# Designing a nanobody against an acyl dehydratase

The target is an acyl dehydratase from Actinomycetes.

Target sequence: MTLDTQTYAVTRADLVAYAEASGDHNPIHQDEDVARSVGLPGVIAHGMYTMALAARAVATWFPGAEVVSLGCKFTSPVVVPAEGAVDVVVAGEVKSSEDGLTTVALTVTSAGQKVLGMPKAVVRADG

Starting nanobody: QVQLQESGGGLVQPGGSLRLSCAASGTGSLSFFMGWYRQAPGKERELVASIITYGNTIYAESVEGRFTISRDNVKNTLYLQMNSLKPEDTAMYYCRDILLDSWGQGTQVTVSS

The predicted pose of the binder on its target:
Amino acid sequence: MTLDTQTYAVTRADLVAYAEASGDHNPIHQDEDVARSVGLPGVIAHGMYTMALAARAVATWFPGAEVVSLGCKFTSPVVVPAEGAVDVVVAGEVKSSEDGLTTVALTVTSAGQKVLGMPKAVVRADG
Amino acid sequence: QVQLQESGGGLVQPGGSLRLSCAASGTGSLSFFMGWYRQAPGKERELVASIITYGNTIYAESVEGRFTISRDNVKNTLYLQMNSLKPEDTAMYYCRDILLDSWGQGTQVTVSS
Repeated sequence: MTLDTQTYAVTRADLVAYAEASGDHNPIHQDEDVARSVGLPGVIAHGMYTMALAARAVATWFPGAEVVSLGCKFTSPVVVPAEGAVDVVVAGEVKSSEDGLTTVALTVTSAGQKVLGMPKAVVRADG
Repeated sequence: QVQLQESGGGLVQPGGSLRLSCAASGTGSLSFFMGWYRQAPGKERELVASIITYGNTIYAESVEGRFTISRDNVKNTLYLQMNSLKPEDTAMYYCRDILLDSWGQGTQVTVSS
């Protein structure tokens, strides 16, 4: 069962706010010169911010459900431009639903590239 | 959730070689953006080399041409091949997942006659 694709616009201001909330002030998420000096193409989103967007998509599809697990590999950066936004696109497919647990295979992309490897969520409907 | 464990450090003579390894364990894996850092006594921790998955690498000027960073995504392991070692390479070497800001415990490299 294919779920409605979720699209999230991500800006540099979003990353500043996330840094304050999470305490992750690594300068690769705010400072273009630092990011480039360590080999990145520019400022990138926090890996955990991208996972949080995936979790938000799951919560949108399954309101009131408990997210039992959400796992992935971090495979490519979400590059966030100095002005405007980049999209993070979260697609989902229900793979199984048994014993009150639903398994969702996710696909998370930005700028046409998968940014999470084999992302998967398990939710409990009456949890 | 990523725990990083370095190995392969030791005592070596000038001109020698060592290969450092960094294994990820637990429920996590290495992210796309990994690096080796080092800290010599009395100095600040510095980047030695970094790698983005599929071969984008950066090296500190002091090690370029002598050190090679690589990764094996199947074994979930990061490597640093260190050749032509010099006394000034003596330091504690740390593996870091730069995306997740996770550090290993470090492995000592000592280059001495």

Every structure here is computed, and every verdict on binding is a prediction from a modelled interface rather than a measurement.

## CDR1 and the neighbouring loops

The first round changes the binder's F to P at position 32, in CDR1, and R to S at position 96, in CDR3 (numbering is sequential along each chain). The starting design has no reliable placement on the target, so neither residue has known partners. Would it bind better or worse after these changes?

Worse, by prediction, so the starting design remains the current lead. Proline restricts the backbone and could distort the loop, but the variant's placement is also uncertain, and no contacts explain the result.

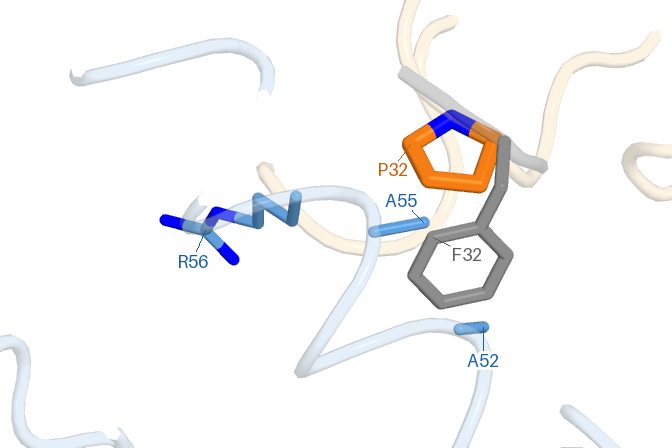
F to P at position 32, with the old binder laid onto the new pose, the old side chain gray, the new one orange and target A52, A55 and R56 blue. Each close-up shows one of several predicted models, with close polar atoms joined by dashes; some don't hold up in repeat predictions, and the text doesn't count them.

If S to D at position 31 and S to W at position 50, in CDR2, were adopted, would they be worth keeping? Neither serine has an established contact.

No, predicted binding declines. The pair adds a charge and a bulky ring without settling the binder's position, and either could be responsible.

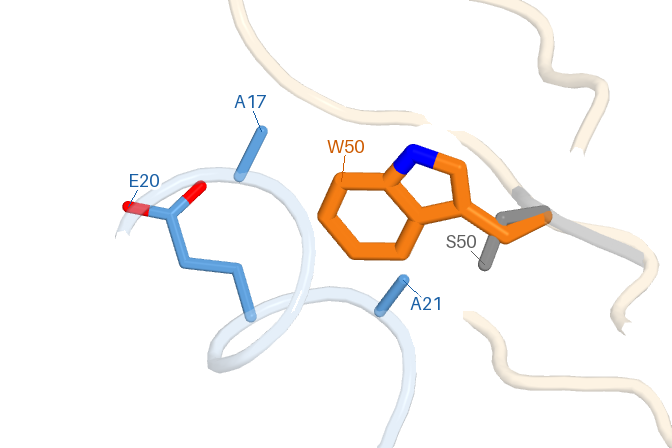
S to W at position 50, with the old binder laid onto the new pose beside target A17, E20 and A21.

Would S to Q at position 29 and N to S at position 56, both sites without known partners, make a stronger or a weaker candidate?

Weaker, the prediction suggests. These exchanges keep CDR1 and CDR2 polar, and the unresolved pose offers no reason for the decline.

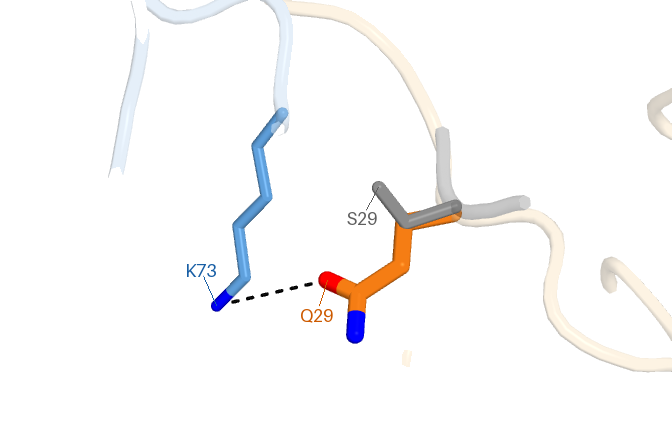
S to Q at position 29, shown with target K73.

## Hydrophobic side chains in the loops

In which direction do I to Y at position 58, in CDR2, and L to W at position 100, in CDR3, push binding? What the old side chains touch is uncertain.

Downward, in the model. Larger aromatic rings offer more surface to bury, but here they produce no dependable fit.

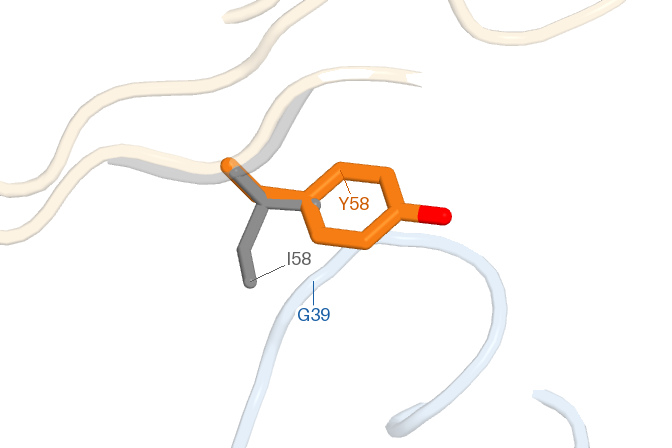
I to Y at position 58, with the old binder laid onto the new pose beside target G39.

Would a variant with I to A at position 52 and I to T at position 58 bind better or worse than the current lead, where these CDR2 residues have no defined contacts?

It is expected to bind worse, and it remains unplaced. Both changes remove hydrophobic surface, which is one possible cost.

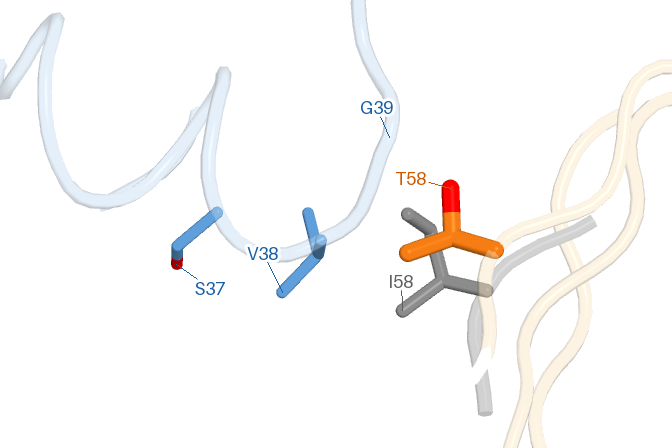
I to T at position 58, shown with target S37, V38 and G39.

Would the binder do better or worse after F to I at position 32 and F to L at position 33, replacing two CDR1 rings whose partners are unknown?

Worse, according to the prediction. Both sites stay hydrophobic, so shape may matter, but no trustworthy pose emerges and the two effects cannot be separated.

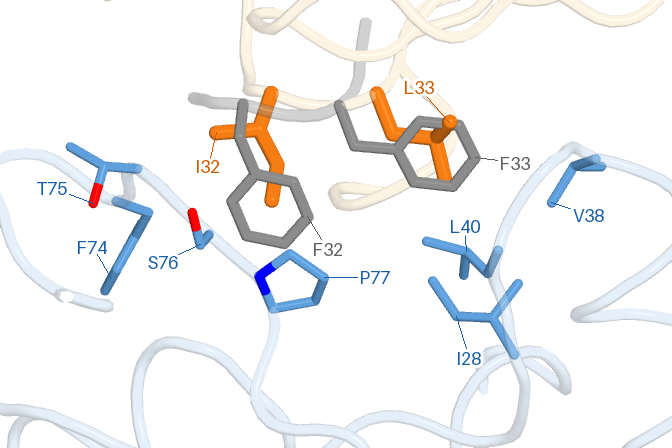
F to I at position 32 and F to L at position 33, with target I28, V38, L40 and F74 through P77.

Would I to V at position 52 and I to L at position 58 be worth keeping? Neither isoleucine has a settled place against the target.

No, modelled binding falls. The changes are conservative, and with the docking still uncertain, the cause is unclear.

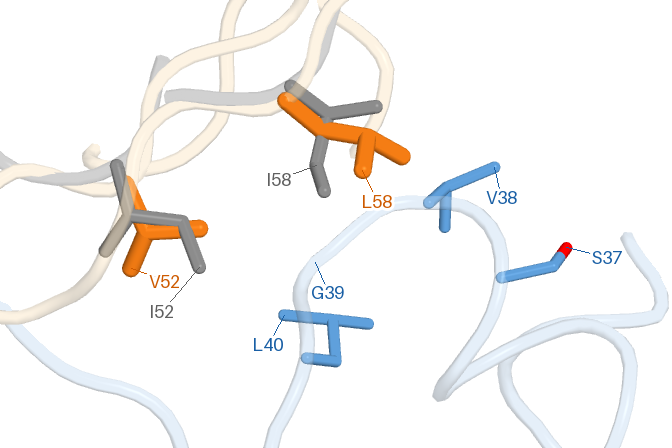
I to V at position 52 and I to L at position 58, with target S37 through L40.

## Along CDR3

Would S to N at position 29 and L to I at position 99, neither with assigned contacts, give a stronger or a weaker candidate?

A weaker one, it seems from the model, again without a clear pose. Isoleucine branches closer to the backbone than leucine and might suit CDR3 less well, though the asparagine could equally be responsible.

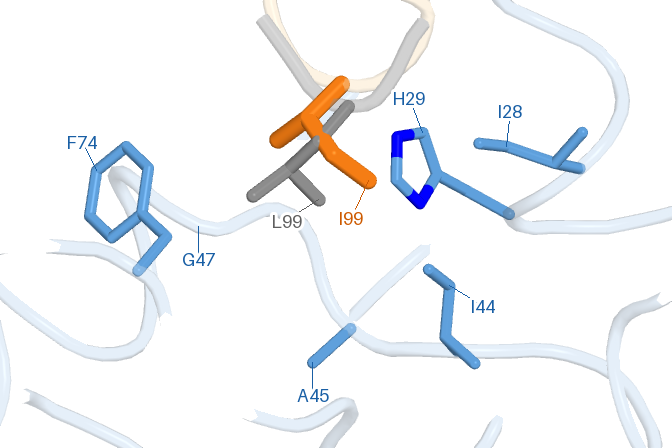
L to I at position 99, with target I28, H29, I44, A45, G47 and F74.

Which way do S to T at position 29 and I to T at position 98 push binding? The old residues have no established partners.

Downward, by prediction. The variant has no reliable placement either, so blaming the more polar side chain at position 98 is only a guess.

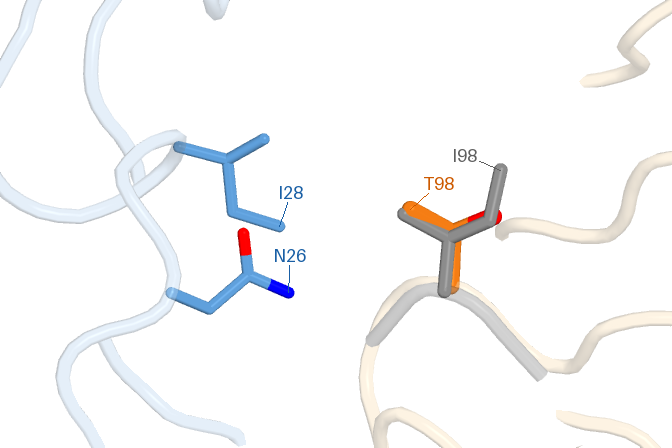
I to T at position 98, shown with target N26 and I28.

Would a variant with F to Y at position 32 and D to S at position 101 bind better or worse than the current lead, where neither residue has defined contacts?

Better, the model predicts, and it becomes the current lead, now with a defined pose. Binder Y32 rests against target F74, T75, S76 and P77, and its backbone hydrogen-bonds to that of F74. Binder S101 hydrogen-bonds to target D24 and N26. The old aspartate may have been repelled by D24, although the paired changes prevent crediting either alone.

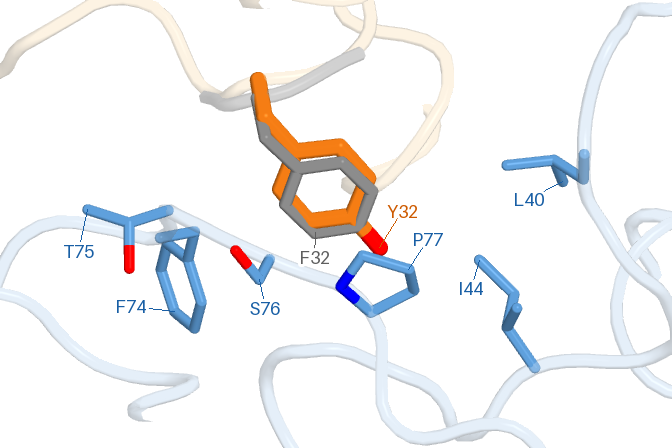
F to Y at position 32, with target L40, I44 and F74 through P77.

Binder I52 lies against target G39 and L40, while S101 bonds to target D24 and N26. Would binding be better or worse after I to L at position 52 and S to N at position 101?

Better, as computed, and both changes carry forward. L52 keeps the same partners, while N101 gives up the hydrogen bonds and only grazes D24. Elsewhere, binder Y32 gains contact with target I44, and binder L100 with target M48. Improved hydrophobic packing may outweigh the lost bonds.

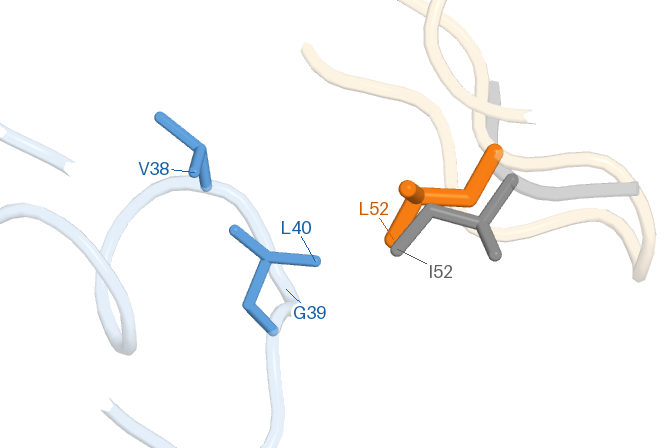
I to L at position 52, shown with target V38, G39 and L40.

## The target surfaces around V38 and F74

Binder S29 just brushes target K73, and binder I58 rests on target V38. Would S to D at position 29 and I to K at position 58 be worth adopting?

Not especially, since predicted binding barely changes, and the current lead stays. D29 forms a salt bridge with K73 and K58 still meets V38, but binder L100 loses target M48. The new charge pair may do little more than repay the cost of shedding water.

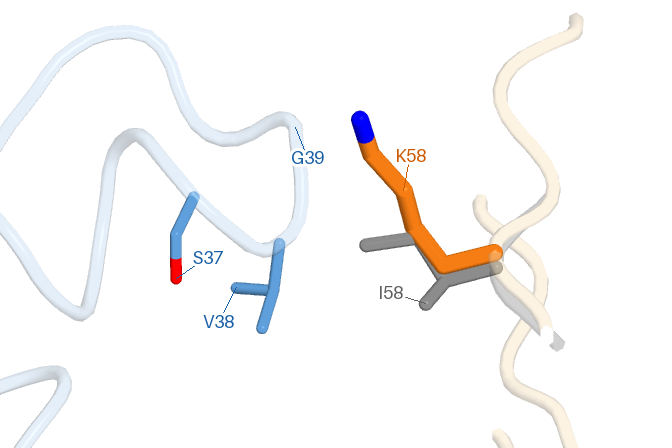
I to K at position 58, shown with target S37, V38 and G39.

Binder Y32 covers target I44 and F74 through P77, while binder F33 touches target I28, V38 and L40. Would Y to F at position 32 and F to L at position 33 make a stronger or a weaker candidate?

Far stronger, by prediction, and this becomes the current lead. F32 keeps the tyrosine's contacts and backbone hydrogen bond, so the hydroxyl appears dispensable. L33 touches only L40. Binder S50 now lies against target V38 and hydrogen-bonds to its backbone, binder I58 takes over target G39 from L52, and binder L100 loses target M48.

The smaller residue at position 33 may let CDR2 settle differently. Yet L33 also appears in the earlier losing variant with I32 and D101, so any benefit seems to depend on the surrounding residues.

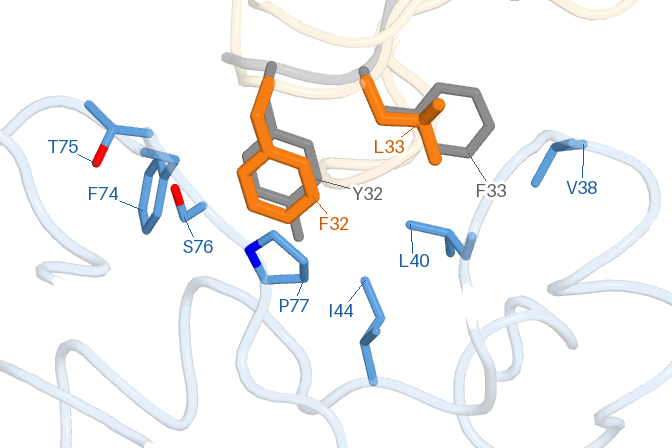
Y to F at position 32 and F to L at position 33, with target V38, L40, I44 and F74 through P77.

Binder S31 makes only glancing contact with target F74, while F32 lies across target I44 and F74 through P77. In which direction do S to V at position 31 and F to H at position 32 push binding?

Sharply downward, in the model, and the changes are dropped. The binder can no longer be placed reliably. Histidine's smaller, more polar ring probably suits this patch poorly, though valine could also disturb the loop.

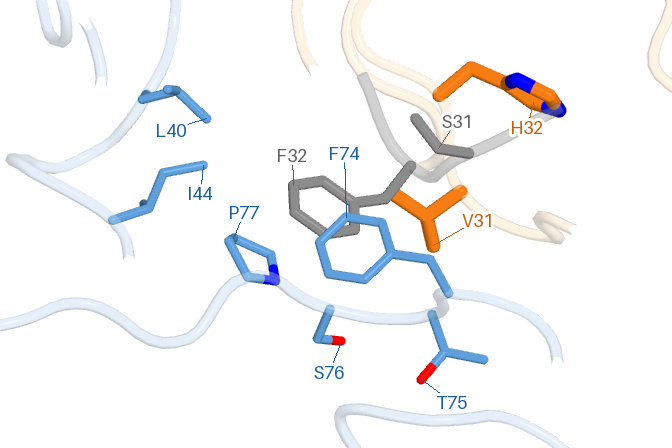
S to V at position 31 and F to H at position 32, with target L40, I44 and F74 through P77.

Binder F32 and L100 both press against target F74, with F32 also bonded to its backbone. Would a variant with F to M at position 32 and L to V at position 100 bind better or worse than the current lead?

Far worse, as predicted, so the lead stands. M32 reaches only target S76 and P77, without the backbone bond, and V100 has no lasting contact. Binder S29, S50 and I98 lose their packing against target K73, V38 and I28, respectively. Binder L33 gains target V38, and the backbone of binder L99 bonds to target N26, but these do not compensate. A flexible chain and a shorter branch likely cover F74 less well than the residues they replace.

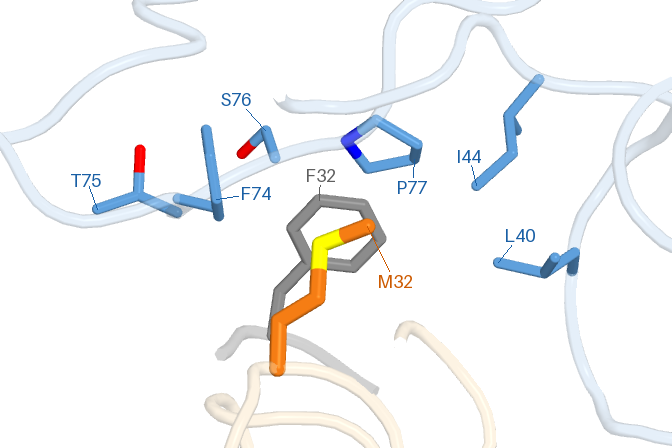
F to M at position 32, with target L40, I44 and F74 through P77.

Binder S50 sits against target V38 and bonds to its backbone, while N101 lightly touches target D24 and N26. Would binding be better or worse after S to M at position 50 and N to E at position 101?

Much worse, the model indicates, and neither change is kept. No dependable pose remains. Methionine adds bulk and removes the bonding hydroxyl, while glutamate would return a negative charge to the vicinity of D24. Either could explain the loss.

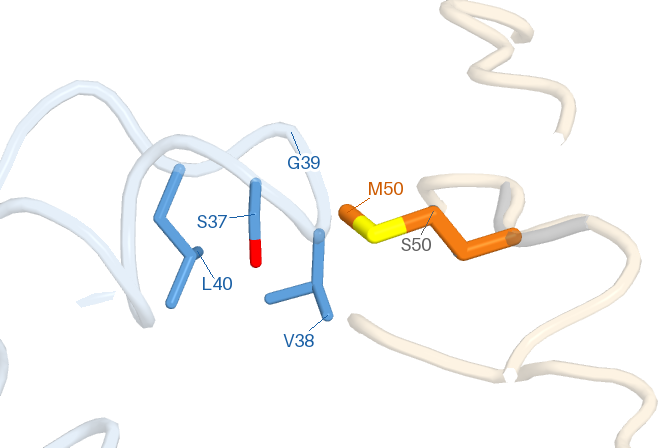
S to M at position 50, with the variant laid onto the earlier design's pose beside target S37 through L40.

## The interface as a whole

The best design comes from the round pairing Y to F at position 32 with F to L at position 33. It differs from the start by L33, L52 and N101, and is predicted to bind far better.

Final sequence: QVQLQESGGGLVQPGGSLRLSCAASGTGSLSFLMGWYRQAPGKERELVASILTYGNTIYAESVEGRFTISRDNVKNTLYLQMNSLKPEDTAMYYCRDILLNSWGQGTQVTVSS

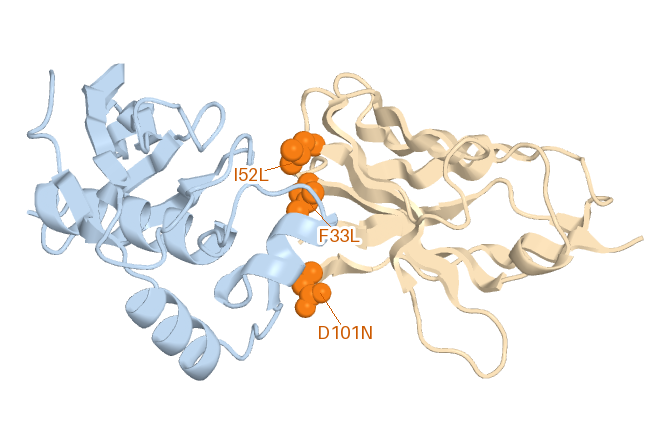
The final complex, with the target pale blue, the binder pale orange and side chains that differ from the start as orange spheres.

The predictions favor a largely hydrophobic interface secured by hydrogen bonds involving the backbone. At binder position 32, they favor F or Y lying across target I44 and F74 through P77. In CDR3, they favor large aliphatic side chains: L99 meets target G47 and F74, L100 also meets F74, and I98 touches target I28 and V38 while its backbone bonds to N26.

Around target V38 through L40, the favored binder has a small hydrogen-bonding serine at position 50, leucine at 33 and isoleucine at 58. Near target D24, position 101 does best with a neutral polar residue. Serine at position 29 appears sufficient beside target K73.

Because every round pairs two changes, these preferences are inferences. With that limit, the predictions argue against P, I, H or M at position 32, bulk at 50, smaller side chains at 98 and 100, and a negative charge at 101.